# Side-chain swaps in a nanobody against a clan AA aspartic protease

The starting design is a nanobody (VHH) with no reliably predicted position on its target, a clan AA aspartic protease from Planctomycetota. All structures and effects on binding are computed, not measured, and each verdict reflects how a structure prediction model rates the interface.

Target sequence: MNGNVDDSNRALLEVGVRAKFRDDSASVIAWVDTAFDGHFVFSSKLIRDLELETLVETEAVLADGTKVTLETFVAYLDWFGELIPVQVVANEGKFPLLGTALLEKCKLTVDYVSKTVVVDSVG

Starting nanobody: EVQLVESGGGVVQPGGSLRLSCAASGLLIRWFVLYWYRQAAGIERELIASIRRDGTTNYVKSVKGRFTISRDNSENTMYLQMNSLRAEDTGLYYCATQAELPGVPVGEIHWGQGTLVTVSS

Modelled complex:
């Protein structure tokens, strides 16, 4: 899987995401965030536009130790020739993030000179 | 297009055995919890066995110890081994699949067409 580094030095991947298993995929540009341990973070607008279904509410701990309840959603991701279920966390105004839960069996290579991103499935 | 195709149904005497198979296409079962349901005449379809992505199984009391659900992710196929069959096991048997996020079945259930099992003396 190939992506690019943009003018703001974000490592970007274009991925196919759908709300229901039998839907057509929509293209989403996601920023690879190796500090995020989940699948995806999407803005509330993107979640509504994709018509994602609510999964469960989940608790999160903010940097100041405050507990909050976050909404989570289900989506299906086209990932290395497979259609996989993924969890999406809502975060208002956030550029889409792709977390390490999707990278566990992958080699991520980001080249800031050539402005390339490569994700290889090694499992 | 998602398809689930059951096979292995038939007529068997009480005490006999059958092995049901369910071959999937259009999805990879490794991402799914897998189910067997049965429906006797005049009764609502009932869940009888399940197997999660991690291999954890569950059975209703009436089949526990006699039936074994299994999965072969490499062949994209699930199975139901039915031993010590009884007349009350007669019915239409359906395989079904549902996507699974960490311990949570999600989304729509995909159904097979069913295979008939008749246990008669």
């Amino acid at each position: 899987m190939n992506g690019n580094v943009d003018d703001s030095n974000r490592a970007l991947l274009e991925v196919g995401v759908r709300a229901k298993f039998r839907d057509d995929s929509a293209s989403v540009i996601a920023w690879v965030d190796t500090a995020f341990d989940g699948h995806f973070v999407f803005s509330s607008k993107l979640i509504r536009d994709l018509e994602l279904e609510t999964l469960v509410e989940t608790e999160a701990v903010l940097a100041d130790g405050t507990k909050v309840t976050l909404e989570t959603f289900v989506a299906y991701l086209d990932w290395f020739g497979e259609l996989i279920p993924v969890q999406v966390v809502a975060n208002e105004g956030k550029f889409p993030l792709l977390g390490t839960a999707l990278l566990e069996k992958c080699k991520l290579t980001v080249d800031y000179v050539s402005k390339t991103v490569v994700v290889d499935s090694v499992g | 297009e998602v398809q689930l195709v059951e096979s292995g149904g038939g007529v068997v005497q009480p005490g006999g055995s059958l092995r049901l198979s369910c071959a999937a296409s259009g999805l990879l079962i490794r991402w799914f919890v897998l189910y067997w349901y049965r429906q006797a005449a005049g009764i609502e379809r009932e869940l009888i066995a399940s197997i999660r992505r991690d291999g954890t199984t569950n059975y209703v009391k009436s089949v526990k110890g006699r039936f074994t659900i299994s999965r072969d992710n490499s062949e994209n196929t699930m199975y139901l081994q039915m031993n010590s069959l009884r007349a009350e096991d007669t019915g239409l048997y359906y395989c079904a699949t549902q996507a699974e996020l960490p311990g949570v079945p999600v989304g729509e259930i995909h159904w097979g067409q069913g295979t008939l099992v008749t246990v008669s003396s």

Residues are numbered sequentially along each chain, not by an antibody scheme. Each design is built from and compared with the reference, the best design so far, which is initially the starting nanobody.

## Design 1: p.Leu27Phe

The CDR1 swap p.Leu27Phe is computed to be unfavorable. An aromatic ring replaces a branched aliphatic side chain, but neither version has a dependable placement on the target, so contacts cannot explain the result.

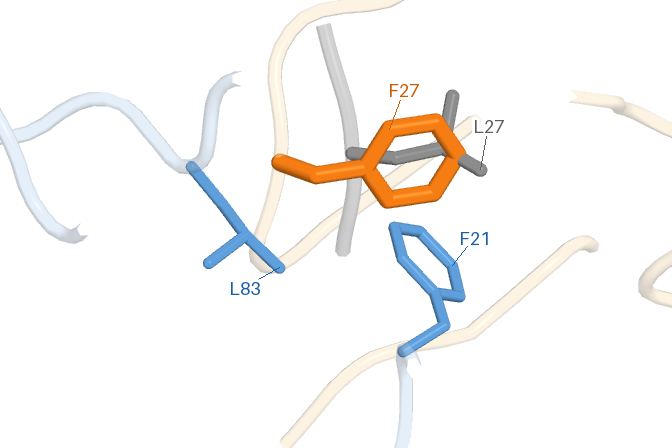
The p.Leu27Phe swap, with the old side chain in gray, the new one in orange, and target Phe21 and Leu83 in blue. These views use one predicted model apiece and draw its polar contacts as dashes; the text counts only contacts that most of the models share.

## Design 2: p.Phe32Tyr

With p.Phe32Tyr, also in CDR1, predicted affinity decreases. The swap adds only a hydroxyl to the ring, and with the binding mode still unresolved, its surroundings are unknown.

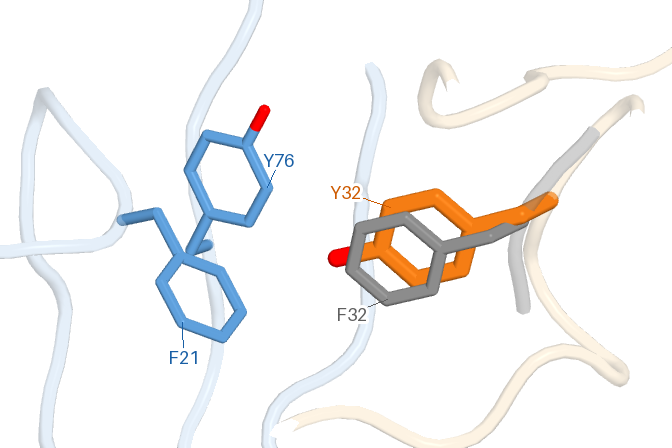
The p.Phe32Tyr swap with target Phe21 and Tyr76.

## Design 3: p.Gly107Asn

The design carrying p.Gly107Asn in CDR3 is inferior by the score. Asparagine adds a polar amide and allows less backbone freedom than glycine, but neither complex is defined well enough to show whether this matters.

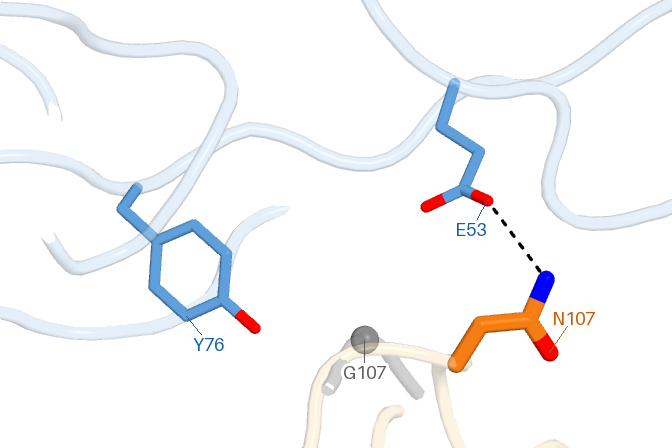
The p.Gly107Asn swap with target Glu53 and Tyr76.

## Design 4: p.Trp31Phe

Predicted affinity decreases with p.Trp31Phe in CDR1. Phenylalanine remains aromatic but is smaller and lacks the indole hydrogen-bond donor. Placement is again too uncertain to identify a lost contact.

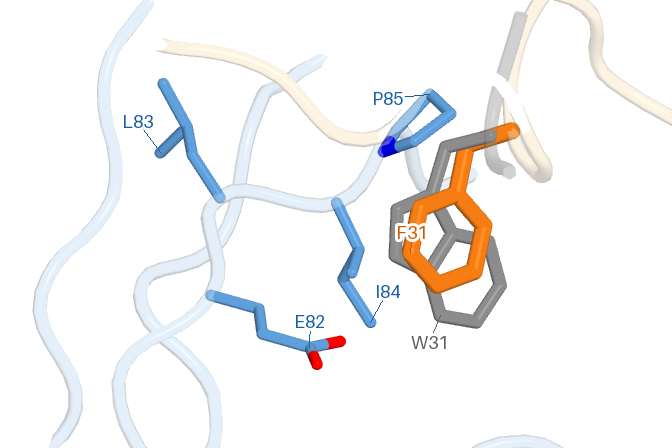
The p.Trp31Phe swap with target Glu82, Leu83, Ile84 and Pro85.

## Design 5: p.Leu27Phe, p.Leu28His, p.Phe32Ile and p.Glu108Tyr

Combining p.Leu27Phe, p.Leu28His and p.Phe32Ile in CDR1 with p.Glu108Tyr in CDR3 is computed to be unfavorable. The set redistributes aromatic rings and removes a negative charge without yielding interpretable contacts. The starting nanobody remains the reference.

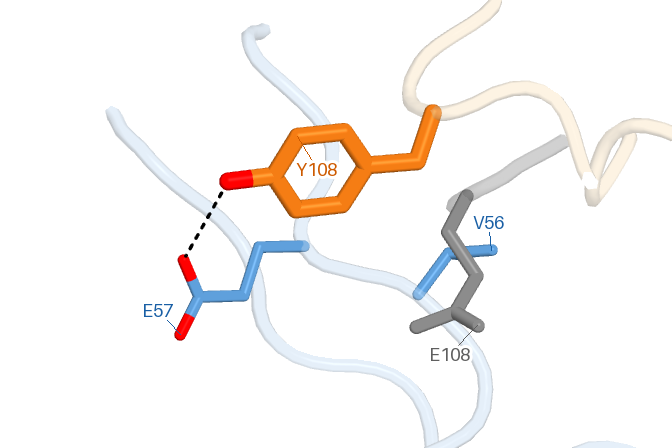
The p.Glu108Tyr swap with target Val56 and Glu57, the old binder overlaid on the new pose.

## Design 6: p.Leu28Ile

With p.Leu28Ile in CDR1, the modelled interface improves. The nanobody now takes up a defined position, with its Ile28 against target Glu82. Isoleucine is the same size as leucine but branches closer to the backbone, so the gain may come from shape or loop conformation. This design becomes the reference.

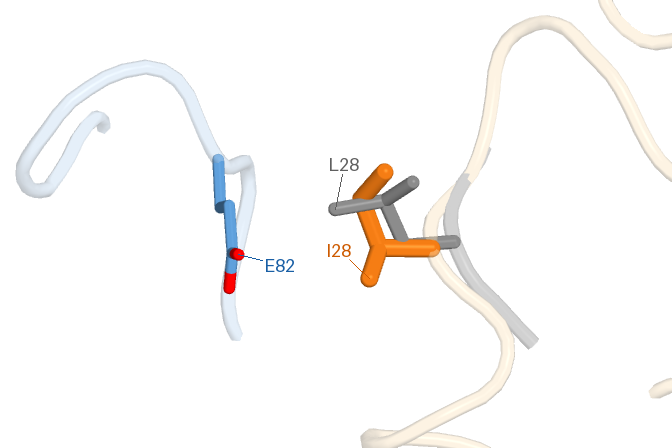
The p.Leu28Ile swap with target Glu82.

## Design 7: p.Arg30Pro, p.Glu100Asp, p.Leu101Phe and p.Val104Leu

Together, p.Arg30Pro in CDR1 and p.Glu100Asp, p.Leu101Phe and p.Val104Leu in CDR3 are predicted to destabilize the complex severely. In the reference, Arg30 forms a salt bridge with target Glu82, and Glu100 grazes target Pro85. Binder Leu101 lies against target Leu55, Pro85, Val86 and Gln87, while binder Val104 shares Leu55.

The variant has no reliable placement. Proline removes the charge and constrains the backbone, and the larger hydrophobic residues may crowd the site, but these effects cannot be separated.

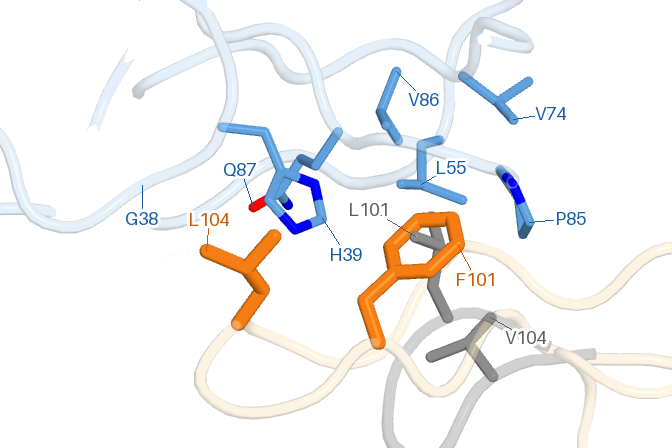
The p.Leu101Phe and p.Val104Leu swaps with target residues including Leu55, Val74, Pro85 and Gln87.

## Design 8: p.Gly26Trp, p.Ile28His, p.Ala99Leu and p.Val104Phe

With p.Gly26Trp and p.Ile28His in CDR1 and p.Ala99Leu and p.Val104Phe in CDR3, the modelled interface deteriorates sharply. Beforehand, binder Gly26 just reaches target Phe21, and binder Ile28, Ala99 and Val104 meet target Glu82, Pro85 and Leu55, respectively. Afterwards, the binding mode is unresolved. The added bulk may be too much for these positions, though no single swap can be blamed.

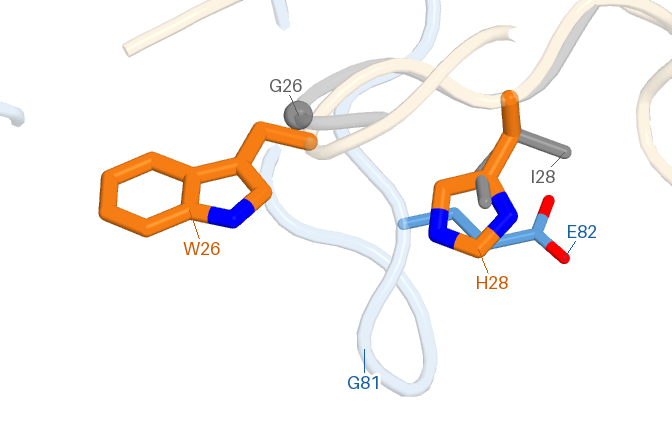
The p.Gly26Trp and p.Ile28His swaps with target Gly81 and Glu82, the variant overlaid on the earlier design's pose.

## Design 9: p.Arg30Ser

Predicted affinity decreases steeply with the single CDR1 swap p.Arg30Ser. Serine has neither the length nor the positive charge that lets arginine pair with target Glu82, and the nanobody loses its defined position. This suggests that the salt bridge anchors the loop.

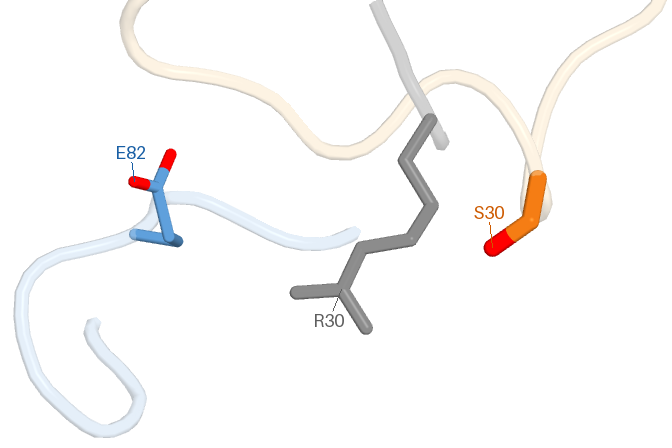
The p.Arg30Ser swap with target Glu82.

## Design 10: p.Leu27His

The CDR1 swap p.Leu27His is computed to be unfavorable. Leu27 of the reference rests against target Phe21, whereas the histidine variant cannot be placed with confidence. A polar imidazole is probably a poorer partner for this hydrophobic ring, although the earlier result with phenylalanine suggests that shape also counts.

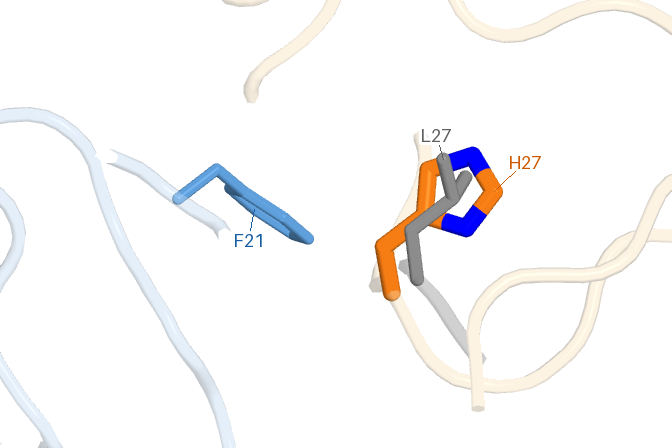
The p.Leu27His swap with target Phe21.

## Design 11: p.Trp31Met

Introducing p.Trp31Met into CDR1 is predicted to destabilize the complex greatly. The tryptophan hydrogen-bonds to target Glu82 and covers target Ile84 and Pro85, but with methionine no clear arrangement emerges. Since phenylalanine also ranks lower here, the position seems to need tryptophan's combination of a broad ring and a polar donor.

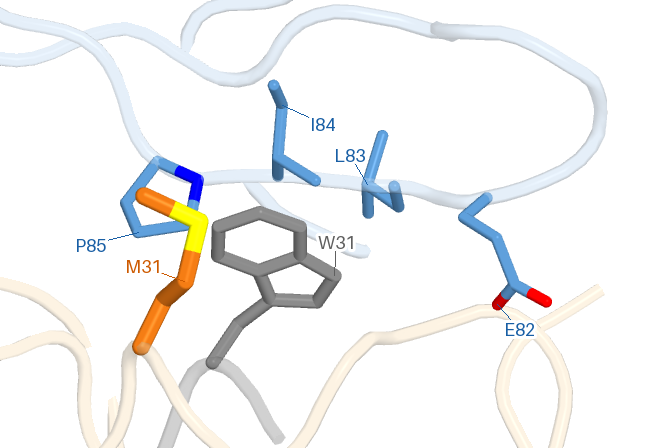
The p.Trp31Met swap with target Glu82, Leu83, Ile84 and Pro85.

## Design 12: p.Leu27Asp, p.Ile28Val, p.Glu100Asp and p.Val104Leu

The design joining p.Leu27Asp and p.Ile28Val in CDR1 with p.Glu100Asp and p.Val104Leu in CDR3 is far inferior by the score. In the reference, these positions meet target Phe21, Glu82, Pro85 (marginally) and Leu55, respectively; the variant's contacts are uncertain. Three swaps are conservative, making the new charge at the position facing target Phe21 a plausible but unproven cause.

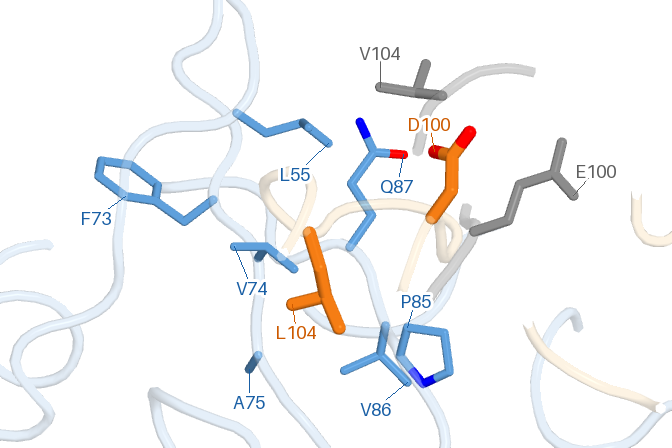
The p.Val104Leu and p.Glu100Asp swaps with target residues including Leu55, Val74 and Pro85, the variant overlaid on the earlier design's pose.

## Design 13: p.Pro102Leu

Predicted affinity increases with p.Pro102Leu in CDR3. The proline makes no consistent contact, whereas leucine reaches target Gln87. The longer side chain probably supplies extra packing, and releasing proline's backbone constraint may also help. The new reference carries both Ile28 and Leu102.

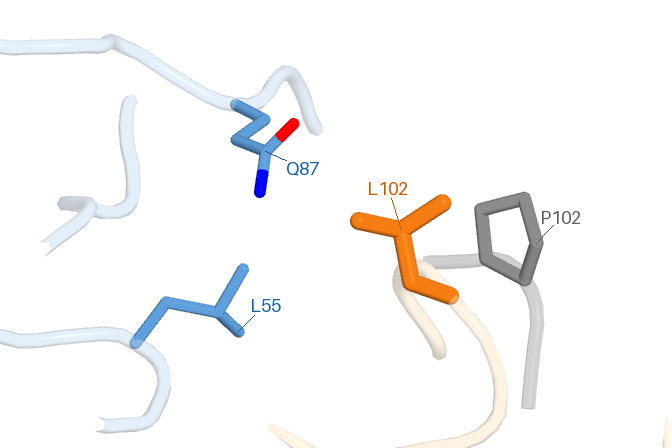
The p.Pro102Leu swap with target Leu55 and Gln87.

## Design 14: p.Val106Pro

The CDR3 swap p.Val106Pro is computed to be strongly unfavorable. Valine makes a hydrophobic contact with target Val74, while the proline variant has no settled position. The two residues are similar in size, which points to proline's restricted backbone or missing amide hydrogen as a likely cause.

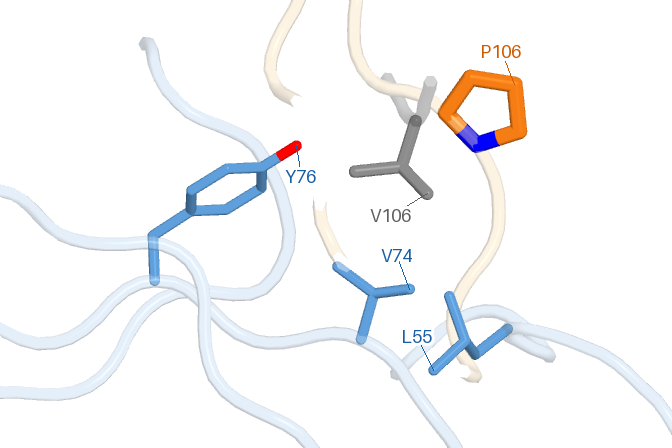
The p.Val106Pro swap with target Leu55, Val74 and Tyr76, the variant overlaid on the earlier design's pose.

## Design 15: p.Ala99Leu, p.Leu101Tyr, p.Val104Ile and p.Val106Ala

When CDR3 receives p.Ala99Leu, p.Leu101Tyr, p.Val104Ile and p.Val106Ala, the modelled interface deteriorates drastically. In the reference, Ala99 sits against target Tyr76 and Pro85, and Leu101 spans target Leu55, Val74, Pro85, Val86 and Gln87. Binder Val104 and Val106 touch target Leu55 and Val74, respectively.

The variant cannot be positioned reliably. Enlarging three side chains while trimming the fourth probably spoils the fit to this largely nonpolar surface, though each swap's share is unknown.

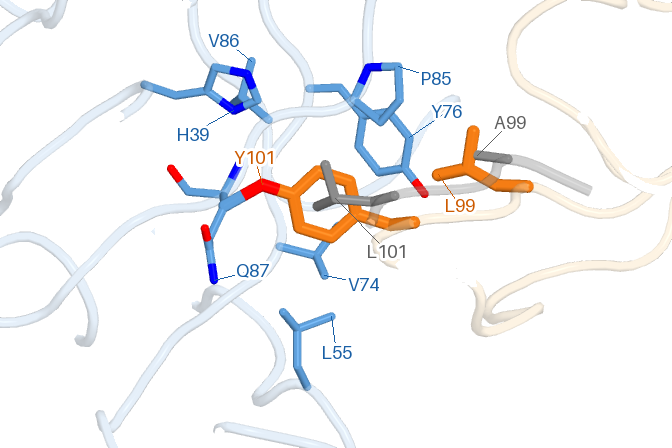
The p.Leu101Tyr and p.Ala99Leu swaps with target residues including Leu55, Tyr76, Pro85 and Gln87.

## Design 16: p.Val106Trp

With p.Val106Trp in CDR3, predicted affinity decreases. Tryptophan keeps valine's contact with target Val74 and extends to target Leu55, Ala75, Tyr76 and Pro85. However, binder Ala99 and Leu101 both lose their packing against that proline. The large ring appears to gain its contacts by displacing neighbors that fit better.

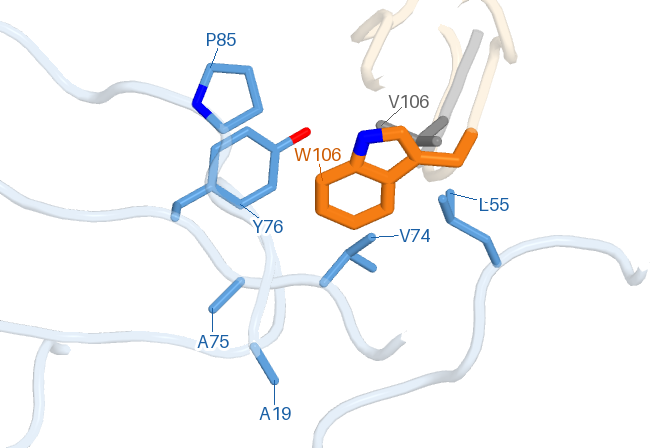
The p.Val106Trp swap with target residues including Leu55, Val74, Ala75, Tyr76 and Pro85.

## Design 17: p.Leu101Gly

The CDR3 swap p.Leu101Gly is predicted to destabilize the complex severely. It deletes the side chain lying among target Leu55, Val74, Pro85, Val86 and Gln87, and leaves the binding mode undefined. Leucine probably acts as a hydrophobic anchor, and glycine's flexibility may add to the cost. Design 13 remains the reference.

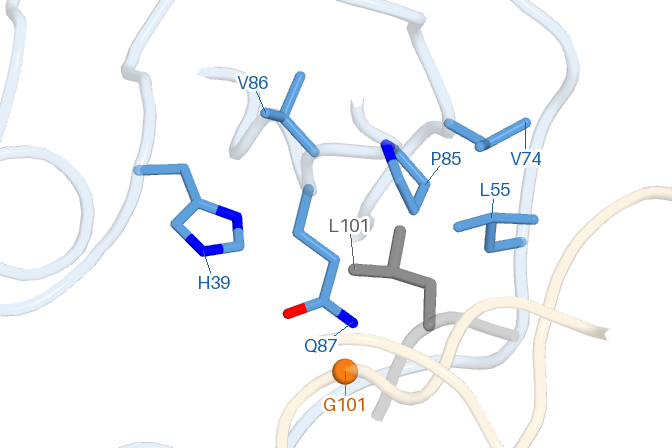
The p.Leu101Gly swap with target His39, Leu55, Val74, Pro85, Val86 and Gln87.

## Design 18: p.Ile28Tyr, p.Glu100Asp, p.Leu102Phe and p.His110Phe

The design combining p.Ile28Tyr in CDR1 with p.Glu100Asp, p.Leu102Phe and p.His110Phe in CDR3 is superior by the score. Binder Tyr28 maintains the contact with target Glu82, and Asp100, like the glutamate it replaces, only brushes target Pro85. Binder Phe102 retains target Gln87 and adds target His39. Binder Phe110 stays against target Phe21 and exchanges histidine's hydrogen bond to target Arg22 for packing against that residue.

Broader aromatic packing may explain the gain, but no swap is isolated. All four are carried forward.

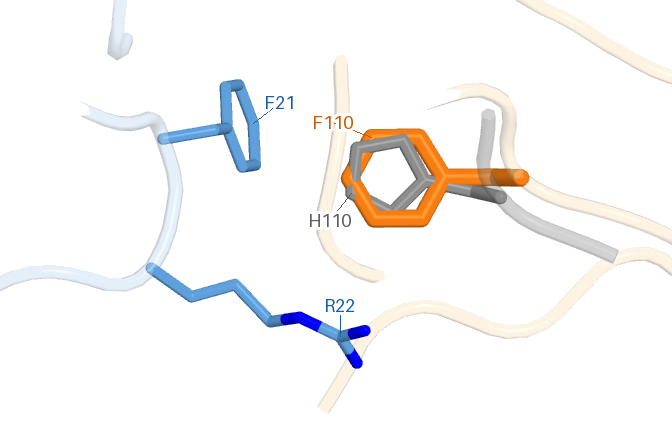
The p.His110Phe swap with target Phe21 and Arg22.

## The highest-ranked design

Design 18 is the best overall and is far superior to the starting nanobody by the score, although its predicted interface carries only moderate confidence. Its net changes are p.Leu28Tyr, p.Glu100Asp, p.Pro102Phe and p.His110Phe.

Final nanobody: EVQLVESGGGVVQPGGSLRLSCAASGLYIRWFVLYWYRQAAGIERELIASIRRDGTTNYVKSVKGRFTISRDNSENTMYLQMNSLRAEDTGLYYCATQADLFGVPVGEIFWGQGTLVTVSS

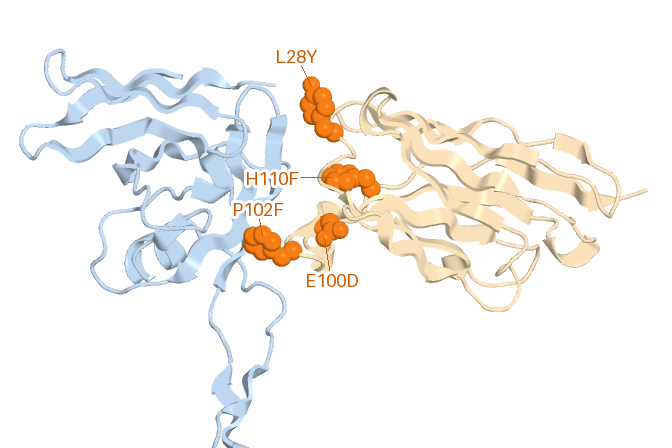
The whole final complex, with the target in pale blue, the binder in pale orange, and side chains that differ from the start as orange spheres.

## What this target wants from a binder

In CDR1, the predictions favor a long, positively charged Arg30 and a broad, hydrogen-bonding Trp31, both engaging Glu82 on a target strand. Binder position 28 meets the same residue, with isoleucine preferred to leucine and tyrosine accepted within a favorable combination.

In CDR3, they favor closely fitting nonpolar side chains over target Leu55, Val74 and Pro85. Binder Leu101 is central, flanked by a small Ala99 and compact Val104 and Val106, although positions 99 and 104 are varied only in groups. At binder position 102, a hydrophobic residue long enough to reach target Gln87 is preferred to proline.

At the target loop containing Phe21 and Arg22, the best model gathers binder Leu27, Phe32, Phe110 and framework Val2 around the ring, and pairs the negatively charged binder Glu108 with the arginine. The roles of Val2, Glu108 and Phe110 are not tested by single swaps.

The predictions argue against removing the binder's charge at position 30, shrinking Trp31 or Leu101, placing a polar residue at 27, or putting proline or tryptophan at 106. They favor added bulk where it reaches more of the target while leaving the existing anchors in place.